The target was a bacterial DUF433 domain-containing protein, and the sequence used may represent a single domain of it. Its binding site was mostly helical, combining nonpolar side chains with several polar and charged residues and a short loop.

Target sequence: MEDLLNRITLNPDICHGKPTIRNKRYTVDLILDLLTSGMTEQEILEDYPALEREDIFACLAYAARLTRTKTYIKTA

Starting nanobody (VHH): QVQLVESGGGLVQPGGSLRLSCAASGRDSGLDNFSVMAWFRQAPGQGLEAVATILDSQGSTWYADSVKGRFTISRDNSKNTLYLQMNSLRAEDTAVYYCAALSRSGGIIFYWGQGTLVTVSS

Backbone model:
Amino acid sequence: MEDLLNRITLNPDICHGKPTIRNKRYTVDLILDLLTSGMTEQEILEDYPALEREDIFACLAYAARLTRTKTYIKTA
Amino acid sequence: QVQLVESGGGLVQPGGSLRLSCAASGRDSGLDNFSVMAWFRQAPGQGLEAVATILDSQGSTWYADSVKGRFTISRDNSKNTLYLQMNSLRAEDTAVYYCAALSRSGGIIFYWGQGTLVTVSS
Repeated sequence: MEDLLNRITLNPDICHGKPTIRNKRYTVDLILDLLTSGMTEQEILEDYPALEREDIFACLAYAARLTRTKTYIKTA
Repeated sequence: QVQLVESGGGLVQPGGSLRLSCAASGRDSGLDNFSVMAWFRQAPGQGLEAVATILDSQGSTWYADSVKGRFTISRDNSKNTLYLQMNSLRAEDTAVYYCAALSRSGGIIFYWGQGTLVTVSS
């Protein structure tokens, strides 16, 4: 059973209901933006010490599933 | 535009090995243009499962617990190809395997291959 996606939370009171990491105020979109800007795993974890290595990969798995299903349009 | 094409799937006995390839082609298809590349799989009647991921920068890798120690993700930029070496295969590894890549440019854009079927059966 894949536990990675359990790290992704949808709470309407946090970040306007955007997907977030373990009910913290860090969105999936933030992590993807950091990766696409060229930041390494180590740099991200140094800048955001509340995040764990598995949180980064949870964001990737979540976003990939959304694009695969075609039932959800990604925001810019 | 980028195209990802998987190959290397097939029928194999439990305990066997396969190496999957994912060739990138098209404009801006150099592997340096992807922040993340990954393998996903989908078994019949199941949801999509992340198998292995490799980050561009320092080559950091992640593996699902179900495959850790048995599967190895790698990339060869000179051949513009992502690989998945699968050893000690089990019946539960039977699935269609998909290559995915996250673009470094623009917003959140994943490119997907068509999939290659791996069947592990005695």

In the starting model, the binder's CDR2 lay against target Thr40, Glu41, Arg53 and Phe57. CDR1 met target Leu35 and Leu60, while CDR3 and the framework covered Leu32, Thr36 and the helical stretch from Ala63 to Arg68. Every structure and binding outcome described here was computed, and none was measured. Each design was made from, and compared with, the best one so far, called the incumbent.

## Design 1: W62V

Binder Trp62, in CDR2, rested against target Leu4 and Phe57. Replacing it with valine was predicted to be deleterious. The complex could not be modelled reliably, but valine was probably too short to cover the nonpolar surface reached by the indole ring.

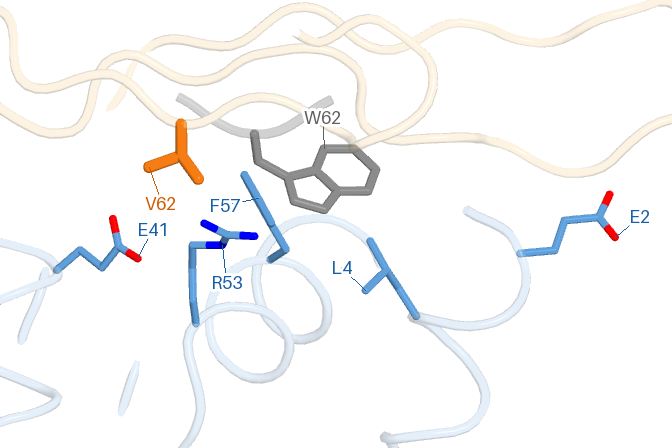
W62V is shown with the old side chain in gray, the new one in orange, and target residues including Leu4 and Phe57 in blue. Here and below, any dashes link polar atoms that lie close in one sampled model; the text counts only contacts that most of the models share.

## Design 2: F110H

Histidine replaced CDR3 Phe110, which lay over target Ala63, Ala64 and Thr67. Predicted affinity decreased, and no dependable binding mode emerged. The small side chains on this helix face likely suited a nonpolar ring better than a polar imidazole.

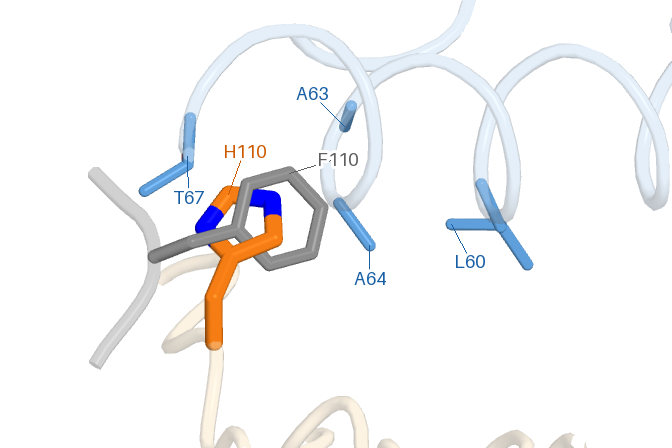
F110H is shown with target Leu60, Ala63, Ala64 and Thr67.

## Design 3: R104W

CDR3 Arg104 only grazed target Thr36, Ser37 and Gly38. With tryptophan in its place, the nanobody was predicted to bind worse. Its placement became uncertain, and the faint original contacts did not explain the loss.

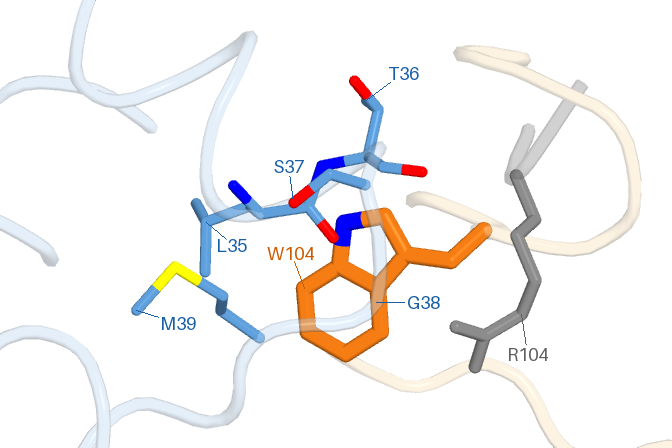
R104W is shown beside the target segment from Leu35 to Met39.

## Design 4: S60L

Leucine replaced CDR2 Ser60, which touched and hydrogen-bonded to target Glu41. The substitution was computed to be unfavorable. No trustworthy pose was obtained, although a leucine side chain cannot donate a hydrogen bond and would plausibly make a poor neighbor for a carboxylate.

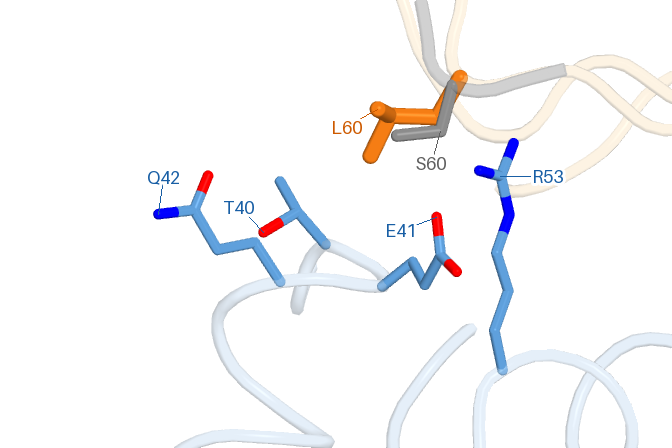
S60L is shown with target Thr40, Glu41, Gln42 and Arg53.

## Design 5: L55V

CDR2 Leu55 contacted target Glu41 and Phe57. Shortening it to valine was expected to hurt. The new contacts could not be established, but leucine's extra reach may have been needed to meet the target's phenyl ring.

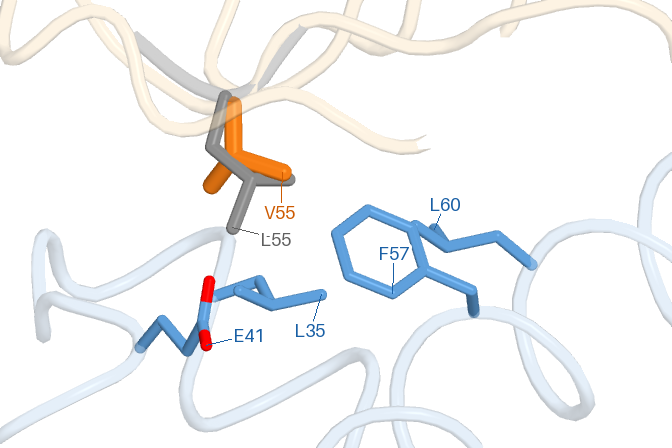
L55V is overlaid on the incumbent's pose, with target Leu35, Glu41, Phe57 and Leu60.

## Design 6: Q58D+W62Y

Both substitutions fell in CDR2, where Gln58 touched target Thr40 and Trp62 covered target Leu4 and Phe57. Together they decreased predicted affinity and left the binding geometry unresolved. A smaller ring at position 62 may have cost nonpolar contact, consistent with W62V, but the aspartate's effect could not be separated.

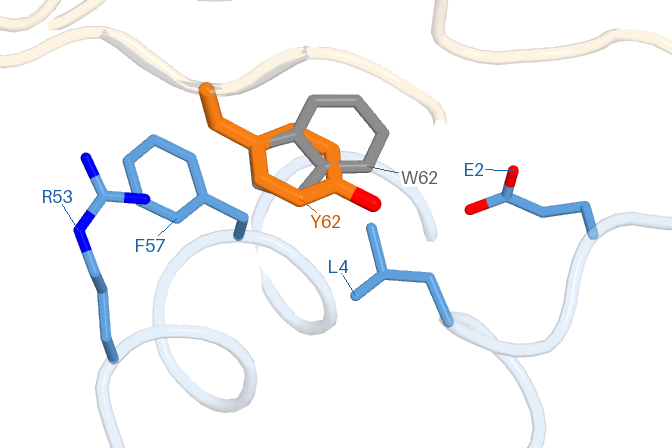
W62Y is overlaid on the incumbent's pose, with target Glu2, Leu4, Arg53 and Phe57.

## Design 7: S35A

CDR1 Ser35 sat against target Leu35 and hydrogen-bonded to its backbone. Changing it to alanine was predicted to be beneficial, and this design replaced the start as the incumbent.

Ala35 contacted target Thr36, while binder Leu55 lost its contact with target Glu41. A buried hydroxyl gives up its interactions with water, and the serine's hydrogen bond may not have repaid that cost.

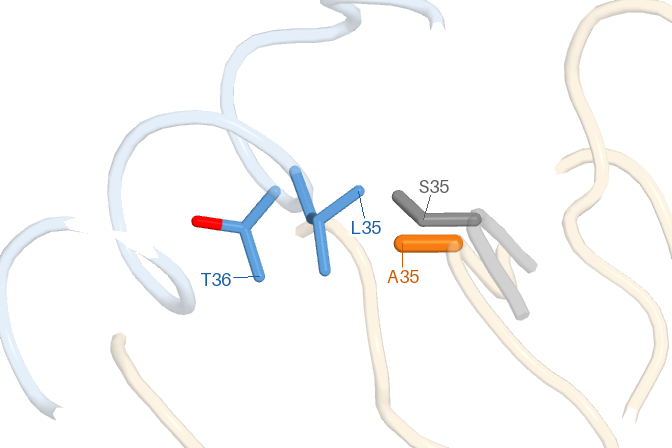
S35A is shown with target Leu35 and Thr36.

## Design 8: V36F+Q58Y

Aromatic residues replaced CDR1 Val36, which touched target Leu60, and CDR2 Gln58, which touched target Thr40. The pair was computed to be unfavorable. Phe36 still met Leu60, but Tyr58 found no consistent partner, and binder Ser60 no longer packed against target Glu41. The added bulk may have displaced CDR2, though neither substitution was tested alone.

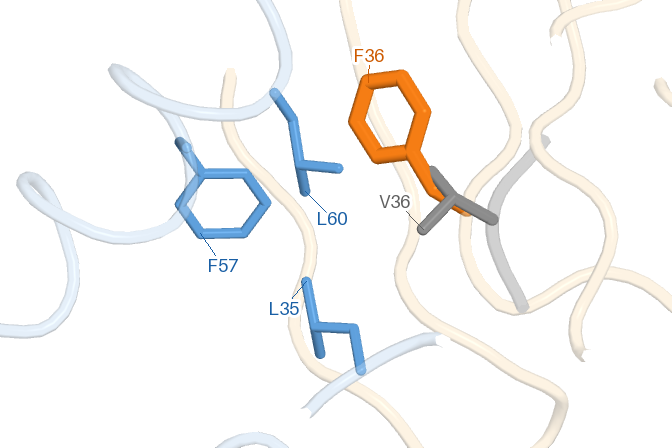
V36F is shown with target Leu35, Phe57 and Leu60.

## Design 9: T61L

CDR2 Thr61 hydrogen-bonded to target Arg53 through its own backbone. Leucine here was predicted to be neutral and was not carried forward. The bond persisted, suggesting that this main-chain interaction depended little on the side chain.

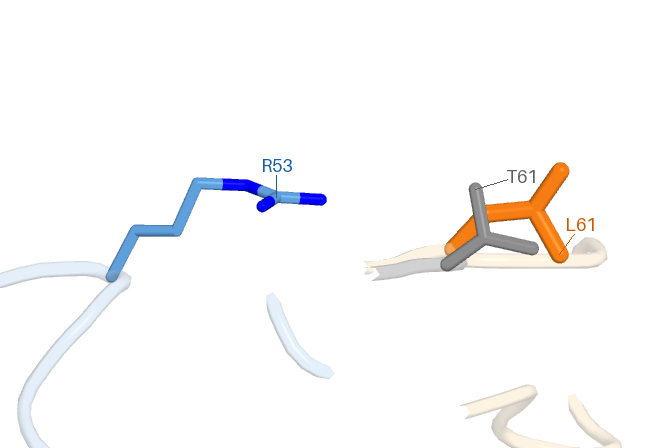
T61L is shown with target Arg53.

## Design 10: T61Y+F110M

Tyrosine replaced binder Thr61, the backbone partner of target Arg53, and methionine replaced binder Phe110, which covered target Ala63, Ala64 and Thr67. This design was predicted to bind worse.

Tyr61 kept the backbone bond and framework Leu48 gained packing against target Arg65, but Met110 reached only Ala64. Since position 61 had tolerated leucine, the missing phenyl ring was the likelier cause, although the pairing left this unproven.

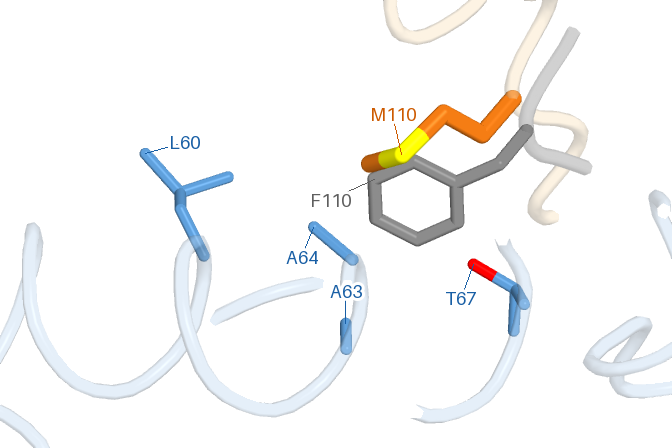
F110M is shown with target Leu60, Ala63, Ala64 and Thr67.

## Design 11: T53Y

CDR2 Thr53 lay against target Phe57. Predicted affinity decreased when it became tyrosine. Tyr53 retained that contact, reached target Leu60 and hydrogen-bonded to the backbone of target Ala61, so the contacts alone did not account for the result. Fitting a large ring into a threonine's space may have introduced strain.

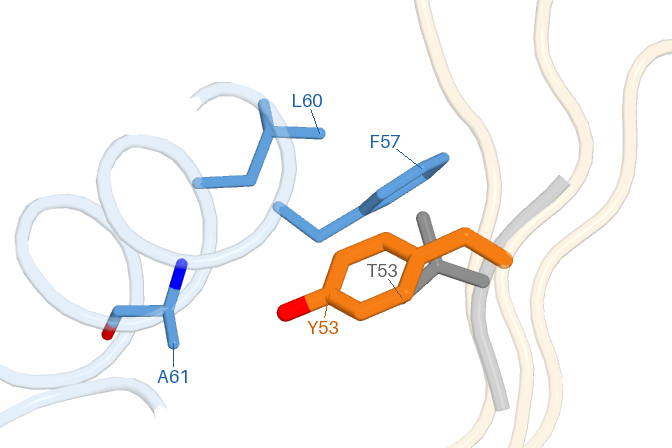
T53Y is shown with target Phe57, Leu60 and Ala61.

## Design 12: G106Q

Glutamine replaced CDR3 Gly106, which made only glancing contact with target Lys74. Predicted affinity was essentially unchanged, and the incumbent stayed. Gln106 formed no lasting contact with the target, as might be expected at the edge of an interface.

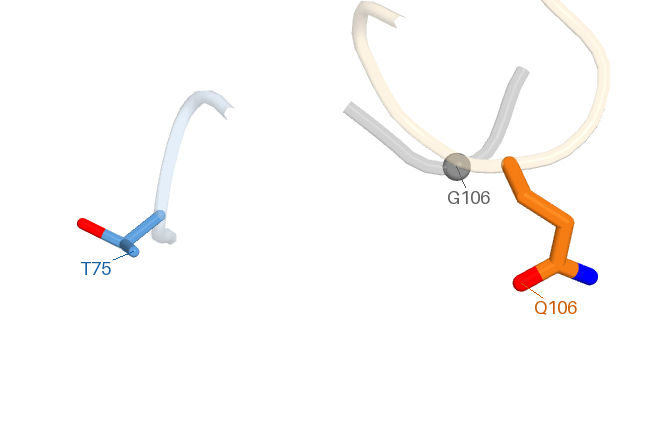
G106Q is shown with target Thr75.

## Design 13: I108G

CDR3 Ile108 packed against target Leu32, and glycine removed its side chain entirely. The substitution was computed to be favorable and joined S35A in the incumbent.

Gly108 only brushed Leu32, but other binder residues gained interactions. Arg104 hydrogen-bonded to the backbone of target Thr36, Phe110 reached target Leu60, and framework Trp112 hydrogen-bonded to the backbone of target Ala64. Less bulk or greater backbone freedom probably let CDR3 settle closer to the target.

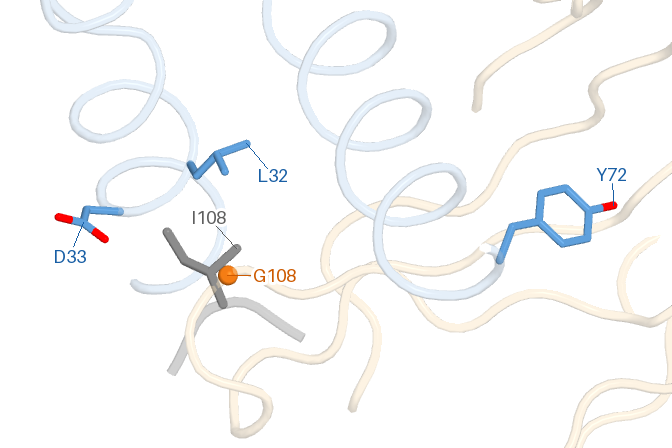
I108G is shown with target Leu32, Asp33 and Tyr72.

## Design 14: V36A+S57D

Alanine replaced CDR1 Val36, next to target Leu60. Aspartate replaced CDR2 Ser57, which in the incumbent touched target Thr40 and hydrogen-bonded to the backbone of target Gly38. Predicted affinity increased, and both substitutions were carried forward.

Ala36 kept the Leu60 contact, and Asp57 stayed against Thr40 while bonding to the backbone of target Glu41 instead. Binder Leu48 lost contact with target Arg68. A carboxylate is a good acceptor for a backbone amide, and alanine may have eased crowding, but neither could be credited separately.

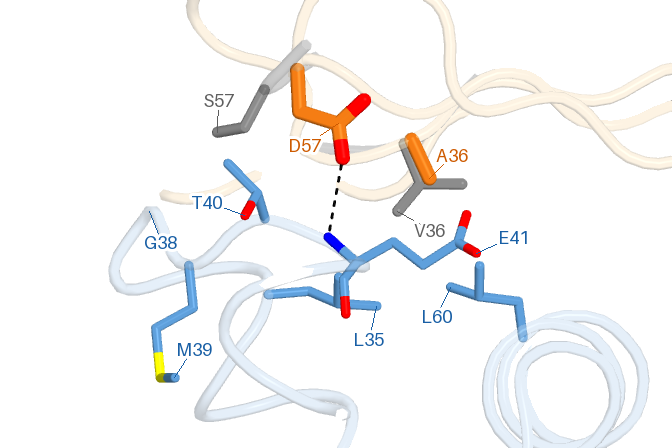
V36A+S57D is shown with target residues including Gly38, Thr40, Glu41 and Leu60.

## Design 15: L55H+R104H

Histidines replaced CDR2 Leu55, which contacted target Phe57, and CDR3 Arg104, which by now lay against target Thr36 and hydrogen-bonded to the backbones of target Leu35 and Thr36. The combination was predicted to be strongly deleterious, and the binder could not be placed with confidence. Histidine likely reproduced neither leucine's nonpolar packing nor arginine's long reach, though each substitution's share was unknown.

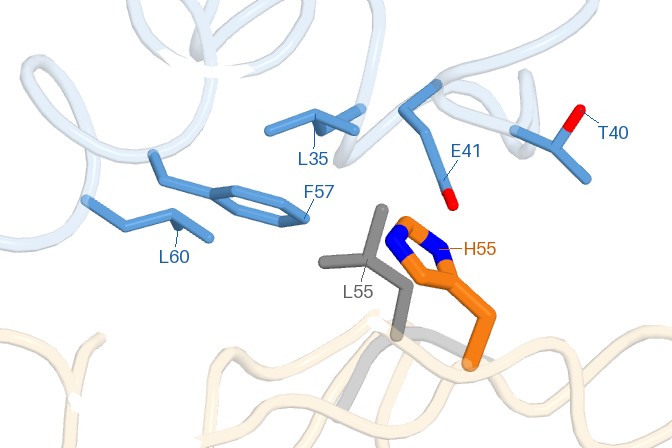
L55H is shown with target Leu35, Thr40, Glu41, Phe57 and Leu60.

## Design 16: S60D

Binder Ser60 still touched and hydrogen-bonded to target Glu41. Aspartate in this position was expected to hurt. Asp60 remained against Glu41, bringing negative charges together, and binder Asp57 lost its bond to the Glu41 backbone. Repulsion probably outweighed the contact regained between binder Leu48 and target Arg68.

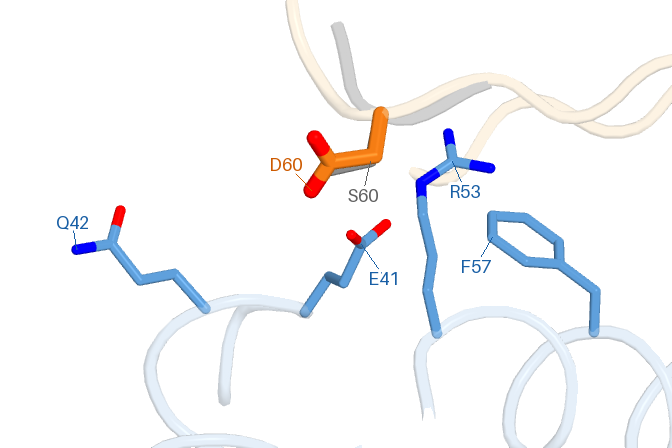
S60D is shown with target Glu41, Gln42, Arg53 and Phe57.

## Design 17: F110Q

Glutamine replaced CDR3 Phe110, which spanned target Leu60, Ala63, Ala64 and Thr67. The resulting nanobody was predicted to bind worse. Gln110 kept only Ala64 and Thr67, and binder Trp112 lost its bond to the Ala64 backbone. Like the histidine and methionine designs, this pointed to a preference for a broad nonpolar ring.

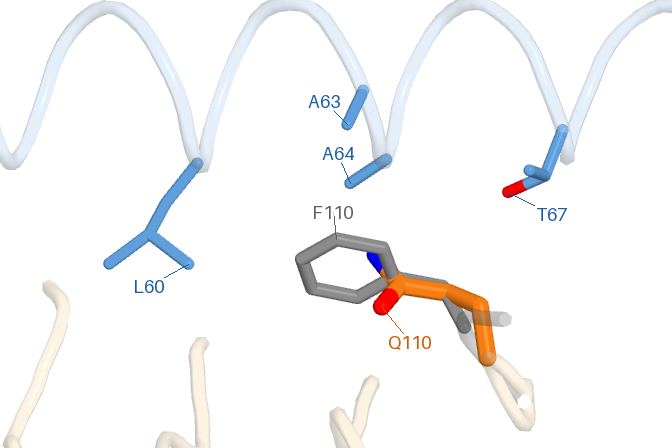
F110Q is shown with target Leu60, Ala63, Ala64 and Thr67.

## Design 18: S60D+T61S

This design changed adjacent CDR2 residues: Ser60, which hydrogen-bonded to target Glu41, and Thr61, whose backbone bonded to target Arg53. It was computed to be unfavorable. Ser61 preserved the backbone bond, while Asp60 again sat near the Glu41 carboxylate. Given the result for S60D alone, charge repulsion was the most likely explanation.

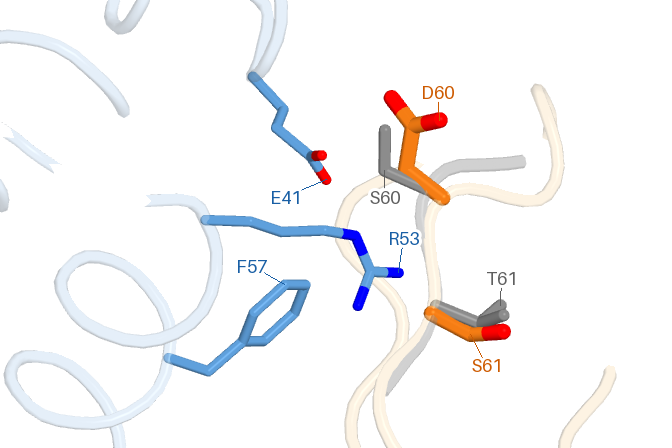
S60D+T61S is shown with target Glu41, Arg53 and Phe57.

## The final design and the target's preferences

The best of the series was design 14, carrying S35A+V36A+S57D+I108G. It was predicted to bind far better than the start, and its interface was modelled with confidence.

Final sequence: QVQLVESGGGLVQPGGSLRLSCAASGRDSGLDNFAAMAWFRQAPGQGLEAVATILDDQGSTWYADSVKGRFTISRDNSKNTLYLQMNSLRAEDTAVYYCAALSRSGGGIFYWGQGTLVTVSS

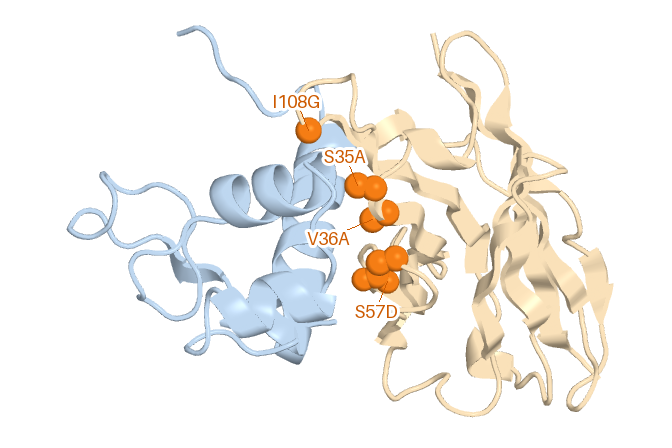
The whole final complex is shown with the target in pale blue, the binder in pale orange, and side chains that differ from the start as orange spheres.

The predictions favored a binder that covered the target's nonpolar surface with Trp62 against Leu4 and Phe57, Leu55 against Phe57, and Phe110 across Leu60, Ala63, Ala64 and Thr67. Framework Phe40, Leu48, Tyr98 and Trp112 also met that helix, but were never varied.

Around this core, the models favored small side chains: alanine at binder position 35, glycine at 108, and threonine over tyrosine at 53. The preferred polar contacts were the binder's Ser60 hydroxyl with target Glu41, and its long Arg104 with the target backbone at Leu35 and Thr36. Binder Ala36 and Asp57 were supported only as a pair, while positions 61 and 106 appeared tolerant.

The predictions argued against smaller or more polar residues at binder positions 55, 62 and 110, a negative charge or bulky hydrophobe at 60, and an aromatic ring at 53, 104 or possibly 36. Overall, they favored keeping the large nonpolar anchors and trimming nearby side chains, even at the price of an individual contact.